A patch of strands and loops that mixes hydrophobic side chains with charged and polar ones poses a double problem: a binder has to cover the greasy groups without stranding the polar ones away from water. Such a site was the goal here, on an ASCH domain-containing protein from Pontibacter, and the binder was a 79-residue miniprotein. All structures and changes in binding came from computer modelling of the interface, not from measurement.

Target sequence: MTKAETEIIDHLHFHEKYLELVQQRRKTSTVRLGYVLPNAIQLPLVFGDMPLPEKAQIEKLDFTKSFSDLTEADALTDGFESLETLRADLKVFYPDITAEDRCTIIYFKLLPA

Starting binder: SLEKVYKEWKKKFKEQVTKEQIEELIKIVKEEGINEFNLQLLKFGVSSALLKEILTFIKKNEIEDLIEILEKVRKAMNQ

Folding the sequences together gives this model.
């Protein structure tokens, strides 16, 4: 399915490889396919199968971009060195993503436990 | 239809937010835009069901229609 789907989420789930980046505050946003809205201003965090005691405070939501509208700045806040590496990572998670697919950028701050 | 949405949202908003909060939501969507509006809905703690209805509406309708419904809800909360 290449069309975006609407989703309400009750936690932020990341691949375990991003744990250090988030803890170091080098990753302060995440790009999701479709329209993805948190169900609360603070969400539990899960890395792989490991829930963290810390929660994420949602700081900003951006529903205005398609995959092709993503910028270098968007990649940097997501913890990538370039737009090309962000796009490559997104294609791993969303193999059928197209230029026109809607994306949500969720900006967050890691809270102490 | 917009009238059907209004009738359903009137009940749900009355149960979940205050008149002052609706007024703030209207101000934000007019002055800041839809991203700030969605963030404010989260801050007010509206239910997941209402959040999904609003997001679905935003995908399919003009912002003017959203404002019109919210204004009707606000007026109904003055009763």
């Amino acid at each position: 399915m290449t069309k975006a789907e609407t989703e309400i989420i009750d936690h932020l789930h990341f691949h375990e490889k991003y744990l250090e980046l988030v803890q170091q505050r080098r990753k302060t946003s995440t790009v999701r396919l479709g329209y993805v809205l948190p169900n609360a201003i603070q969400l539990p965090l899960v890395f792989g199968d490991m829930p963290l005691p810390e929660k994420a405070q949602i700081e900003k939501l951006d529903f205005t971009k398609s995959f092709s509208d993503l910028t270098e700045a968007d990649a940097l806040t997501d913890g990538f060195e370039s737009l090309e590496t962000l796009r490559a990572d997104l294609k791993v998670f969303y193999p059928d993503i197209t230029a026109e697919d809607r994306c949500t950028i969720i900006y967050f701050k890691l809270l102490p436990a | 239809s917009l009238e059907k949405v209004y009738k359903e949202w009137k009940k749900k908003f009355k149960e979940q937010v205050t008149k002052e909060q609706i007024e703030e939501l209207i101000k934000i969507v007019k002055e800041e835009g839809i991203n700030e509006f969605n963030l404010q809905l989260l801050k007010f703690g509206v239910s997941s069901a209402l959040l999904k209805e609003i997001l679905t509406f935003i995908k399919k309708n003009e912002i003017e229609d959203l404002i019109e419904i919210l204004e009707k809800v606000r007026k109904a909360m003055n009763q």

In the starting model, the binder's third helix lay against target residues from Leu37 to Ile41 and from Glu59 to Phe63, while its fourth helix met target Thr6, Ile8, Tyr35 and Leu37. Each variant was made by mutating the best binder so far, the incumbent, and replaced it only by ranking better.

Mutating asparagine 35 to aspartate, in helix 3, weakened predicted binding. The asparagine had rested on target Leu61 and Asp62, hydrogen bonding to Asp62 and the backbone of Phe63. The variant could not be placed reliably, but a negative charge beside Asp62 was a plausible cost in this design.

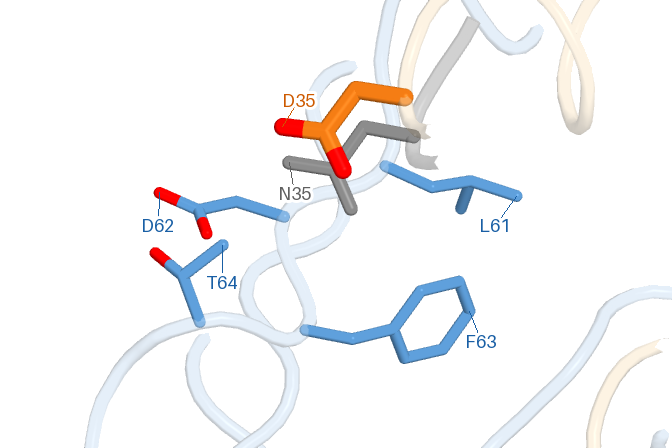
Asparagine 35 to aspartate near target Leu61, Asp62 and Phe63, with the old side chain gray, the new one orange and target residues blue. Only one of the repeated predictions is pictured each time, with dashes for its possible hydrogen bonds; only those that persist from model to model count as bonds in the text.

Serine 48 to tyrosine ranked far worse. This loop serine had only grazed target Ile8 and Asn39, and the variant had no dependable binding geometry. A lightly engaged position need not have spare room, and the aromatic ring may have crowded this one.

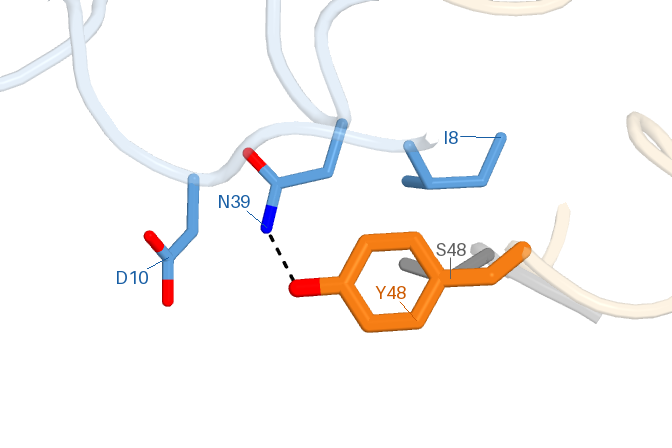
Serine 48 to tyrosine, with target Ile8, Asp10 and Asn39.

With asparagine 35 changed to valine, the design ranked worse. Its placement was uncertain, but valine's side chain could not have replaced the hydrogen bonds to target Asp62 and the Phe63 backbone.

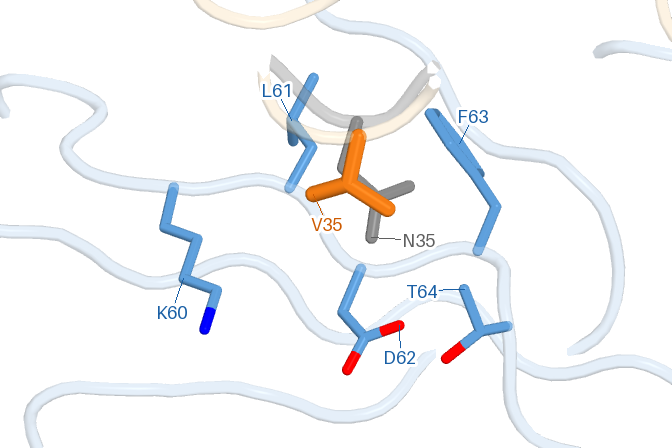
Asparagine 35 to valine, with target Lys60 through Thr64.

Asparagine 35 to lysine made predicted binding much weaker, and no convincing complex emerged. A positive charge might seem suited to target Asp62, but lysine's long, flexible chain probably could not reproduce the short amide's fit.

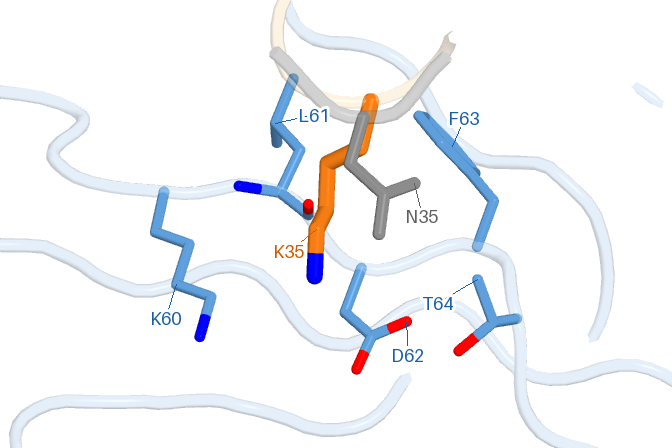
Asparagine 35 to lysine, overlaid on the incumbent's pose, with target Lys60 through Thr64.

In helix 4, lysine 59 to arginine left the ranking about the same. Like lysine, arginine hydrogen bonded to target Thr6 and leaned on Tyr35, and it added a hydrogen bond to the backbone of target Ala4. That bond may merely have replaced one to water, and the mutation was not kept.

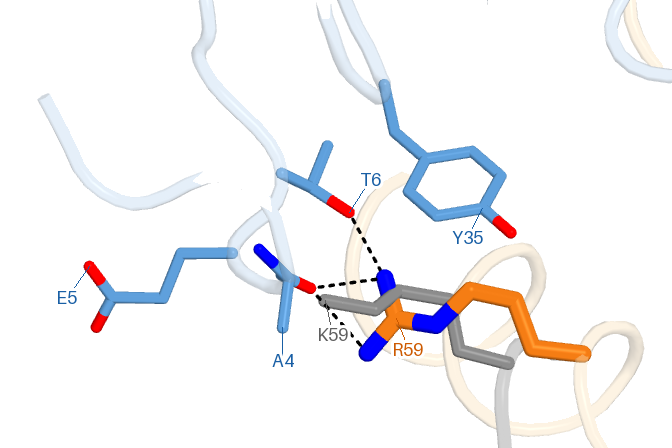
Lysine 59 to arginine, with target Ala4, Thr6 and Tyr35.

A variant combining asparagine 35 to methionine with leucine 51 to lysine ranked far worse. It gave no trustworthy pose. Methionine removed the amide that had bonded to target Asp62 and Phe63, while lysine put a charge where helix 4 had covered target Leu37. Either mutation could have been responsible.

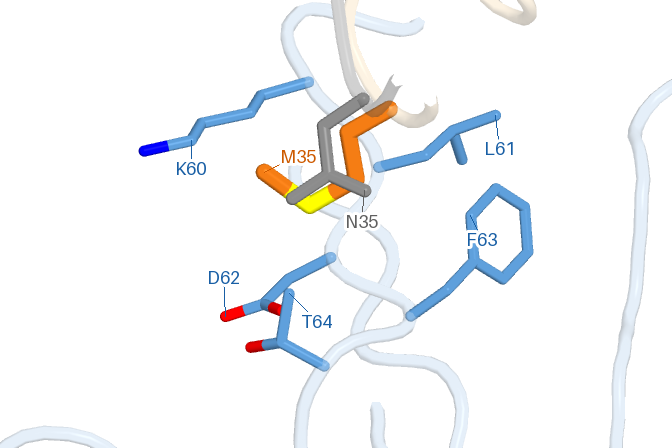
Asparagine 35 to methionine, with target Lys60 through Thr64.

For asparagine 35 to leucine, predicted binding was much weaker, and the new contacts could not be assigned. Leucine approximates asparagine in size and branching, so shape alone apparently did not suffice beside target Asp62 and the Phe63 backbone.

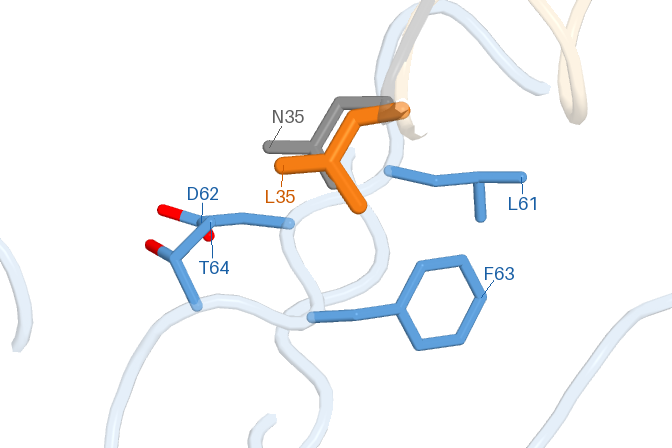
Asparagine 35 to leucine, overlaid on the incumbent's pose, with target Leu61 through Thr64.

Leucine 42 to methionine, together with lysine 52 to arginine, ranked worse. In the incumbent, Leu42 of helix 3 sat against target Leu37, Pro38 and Ile41, and Lys52 of helix 4 against target Ile8. Both mutations preserved chemical class, yet the modelled complex became uncertain, leaving the loss unexplained.

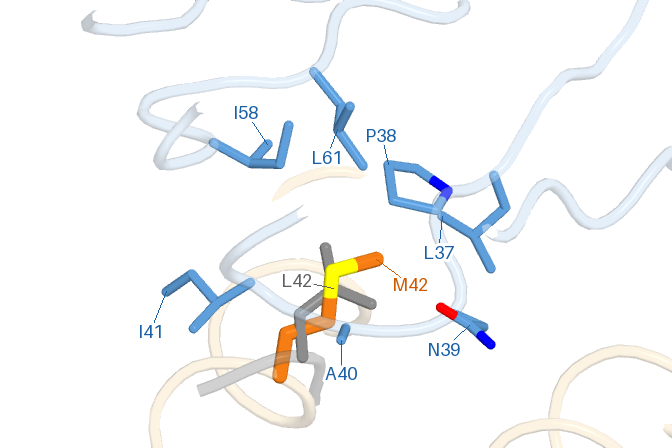
Leucine 42 to methionine, with target Leu37, Pro38 and Ile41.

Pairing asparagine 35 to isoleucine with lysine 59 to leucine left predicted binding essentially unchanged. Binder Ile35 touched target Lys60, Asp62 and Thr64 without the former hydrogen bonds. Binder Leu59 stayed on target Tyr35 but gave up the bond to Thr6, and binder Leu51 came off target Leu37. The asparagine's bonds thus seemed replaceable in some settings, though one mutation may have offset the other. The incumbent stayed.

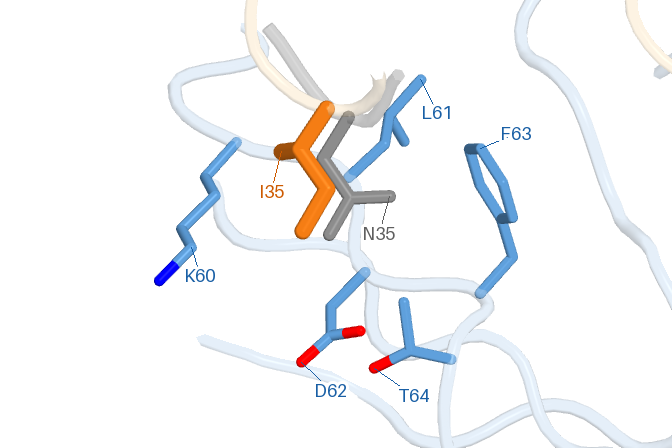
Asparagine 35 to isoleucine, with target Lys60, Asp62 and Thr64.

Asparagine 35 to aspartate, this time with leucine 42 to isoleucine, ranked worse. No reliable pose showed what became of the contacts around target Asp62 and Leu37. The aspartate alone had already ranked worse, so the isoleucine did not have to be at fault.

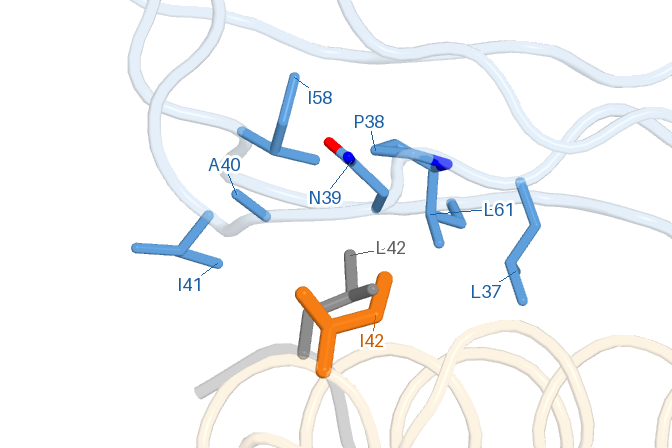
Leucine 42 to isoleucine in the paired variant, with target Leu37, Pro38 and Ile41.

Lysine 52 to arginine and leucine 55 to tyrosine, both in helix 4, together made no real difference to the ranking. Arginine kept lysine's contact with target Ile8. Where the leucine had covered target Thr6 and Tyr35, the larger tyrosine lay on target Leu37, and binder Leu39 picked up target Lys60. The ring seemed to trade one contact surface for another, and neither mutation was kept.

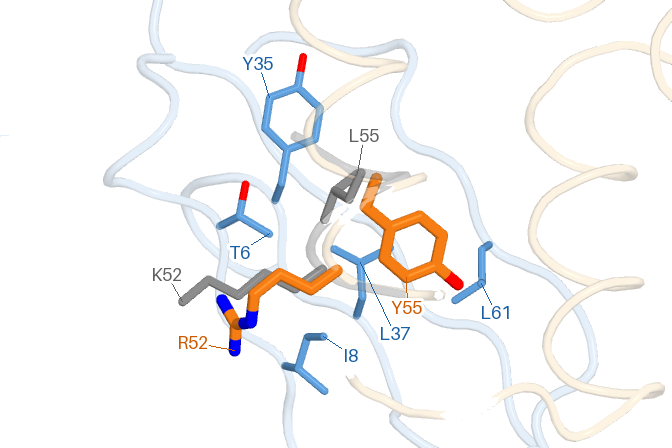
Leucine 55 to tyrosine and lysine 52 to arginine, with target Thr6, Ile8, Tyr35 and Leu37.

On its own, leucine 42 to isoleucine ranked about level with the incumbent. It retained target Leu37, Pro38 and Ile41 and also reached Ala40, while binder Leu39 lost touch with target Glu59. This hydrophobic patch appeared to accept either branched isomer, and leucine stayed.

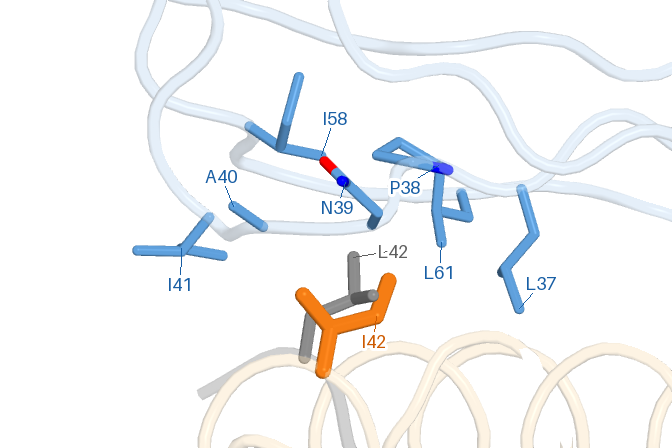
Leucine 42 to isoleucine, with target Leu37, Pro38, Ala40 and Ile41.

Changing leucine 42 to arginine left predicted binding much weaker. The complex could not be modelled with confidence. Leucine had faced nonpolar target Leu37, Pro38 and Ile41, where a long, charged side chain would probably have shed water without finding a partner.

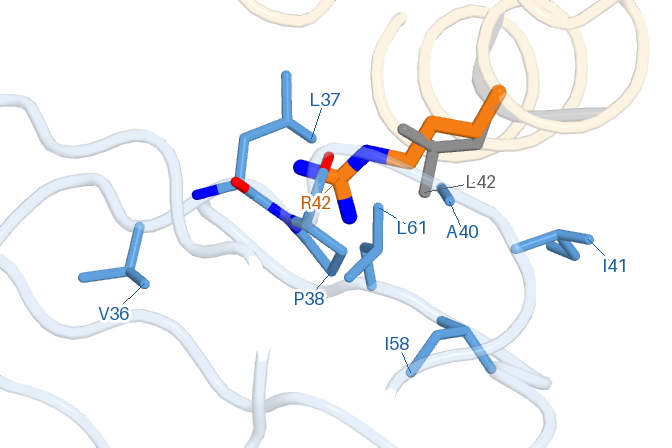
Leucine 42 to arginine, overlaid on the incumbent's pose, with target Leu37, Pro38 and Ile41.

Serine 48 to glycine, combined with lysine 59 to methionine, ranked far better and became the incumbent. Where serine had only brushed the target, the glycine backbone hydrogen bonded to target Asn39. Methionine exchanged lysine's hydrogen bond to target Thr6 for packing against it, and stayed on Tyr35. Elsewhere, binder Asn38, Leu39 and Leu51 gained contacts with target Leu37, Leu61 and Ile8, respectively. Glycine, having no side chain, may have let the loop settle closer, and methionine's flexible, uncharged chain may have fitted its neighbours well. Neither mutation was tested alone, so the gain belonged to the pair.

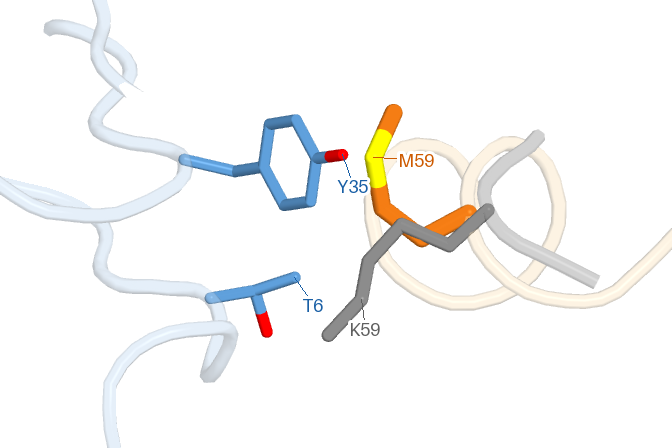
Lysine 59 to methionine, with target Thr6 and Tyr35.

With asparagine 38 mutated to serine, in helix 3, predicted binding was stronger, and this variant took over as the incumbent. Asparagine had touched target Leu37 and Phe63. Serine kept only Phe63, while binder Leu39 gained target Ile58. The smaller side chain may have helped the helix seat itself, an example of how a mutation's benefit could lie in its neighbour's contacts.

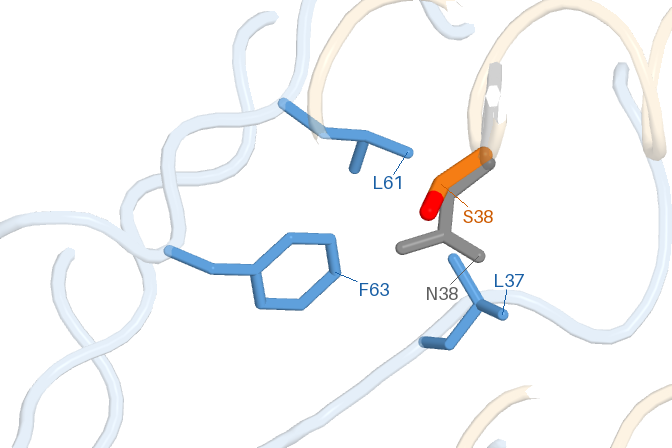
Asparagine 38 to serine, with target Leu37, Leu61 and Phe63.

Glutamine 21 to lysine, together with methionine 59 to glutamate, ranked far worse. Position 21, in helix 2, had no lasting target contact before or after. Binder Met59 had covered target Thr6, Tyr35 and Phe63, whereas glutamate touched only target Lys3. Binder Leu42 also lost target Leu37, and binder Leu51 lost target Ile8 and Asn39. A carboxylate poorly suited to that largely aromatic surface was the likelier cause, although the mutations were not separated.

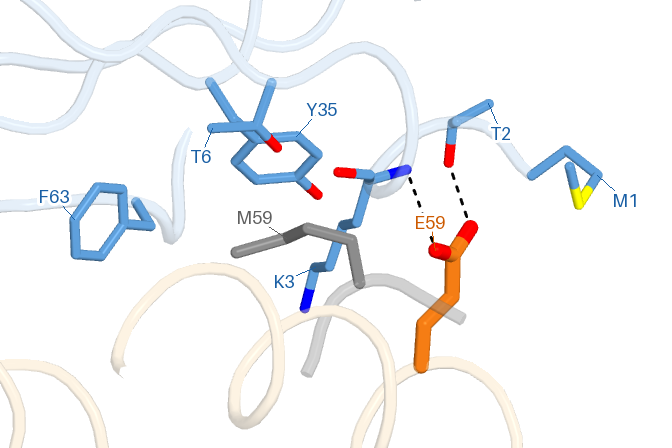
Methionine 59 to glutamate, with target Lys3, Thr6, Tyr35 and Phe63.

Combining leucine 42 to glutamate with leucine 51 to methionine made predicted binding much weaker. In the incumbent, Leu42 covered target Leu37, Pro38, Ala40 and Ile41, while Leu51 met target Ile8, Leu37 and Asn39. The variant found no dependable placement. Charge in the nonpolar patch would fit the earlier arginine result, but the methionine may have contributed too.

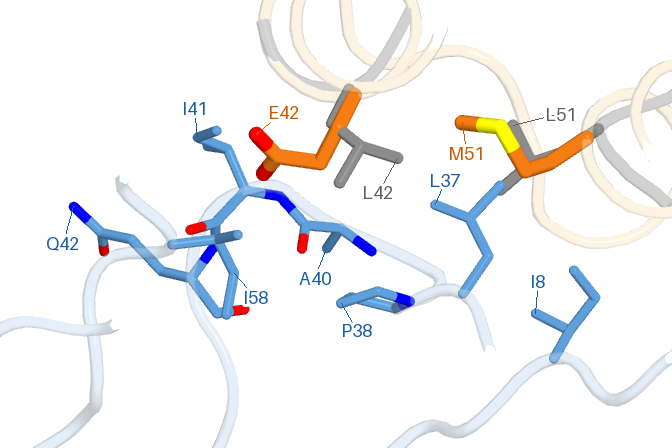
Leucine 42 to glutamate and leucine 51 to methionine, overlaid on the incumbent's pose, with target Ile8, Leu37, Pro38 and Ile41.

Asparagine 35 to aspartate, made in the current incumbent, left predicted binding about the same and was not kept. Aspartate preserved the packing on target Leu61 and Asp62 and the hydrogen bond to the Phe63 backbone, but the bond to Asp62 gave way to a close approach of like charges. The same mutation had ranked worse in the starting binder, so the improved interface may have been better able to absorb it.

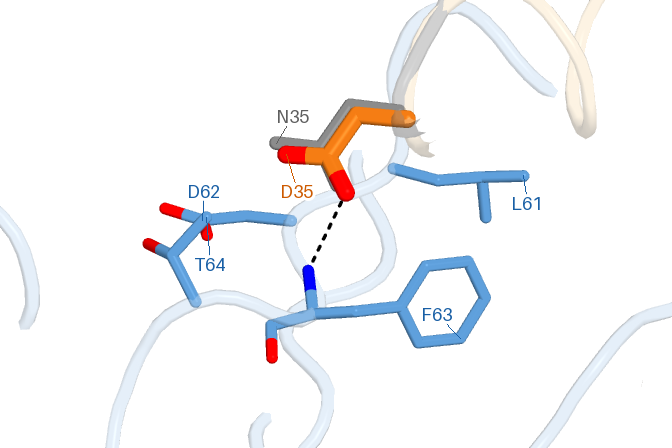
Asparagine 35 to aspartate, with target Leu61 through Thr64.

Mutating lysine 12 to methionine, in helix 1, did not appreciably move the ranking. Neither side chain made a persistent contact with the target, which probably explained the indifference, and lysine remained.

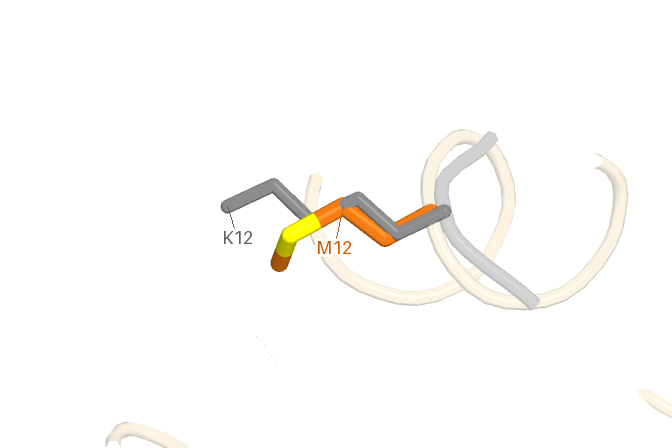
Lysine 12 to methionine, with no target residue near enough to be drawn.

The best design overall carried serine 48 to glycine, lysine 59 to methionine and asparagine 38 to serine. It ranked far better than the starting binder, and its interface was predicted with confidence.

Final binder: SLEKVYKEWKKKFKEQVTKEQIEELIKIVKEEGINEFSLQLLKFGVSGALLKEILTFIMKNEIEDLIEILEKVRKAMNQ

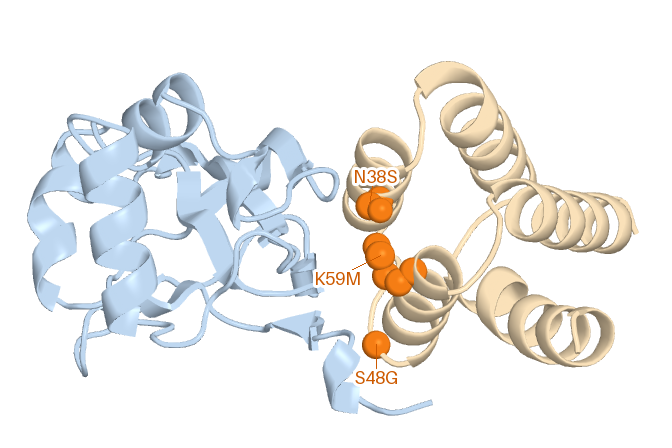
The final complex, with the target pale blue, the binder pale orange and the side chains that differ from the start as orange spheres.

The predictions favored a hydrophobic centre built from binder helices 3 and 4. Binder Leu42, Leu51 and Leu55 converged on target Leu37, with leucine or isoleucine suiting position 42. Around them, binder Leu39 met target Ile58 and Glu59, binder Lys43 and Lys52 lay on target Ile41 and Ile8, and binder Thr56 hydrogen bonded to target Thr6. A small serine was preferred at binder position 38, beside target Phe63. Glycine at 48, offering its backbone to target Asn39, and methionine at 59, covering target Thr6, Tyr35 and Phe63, were favored as a pair. At binder position 35, nothing tried surpassed asparagine, whose short amide bonded to both target Asp62 and the Phe63 backbone.

The predictions disfavored charge at binder position 42, a bulky ring at 48 and most replacements of Asn35. Lysine at 51 and glutamate at 59 also looked worth avoiding, although each was seen only alongside another mutation.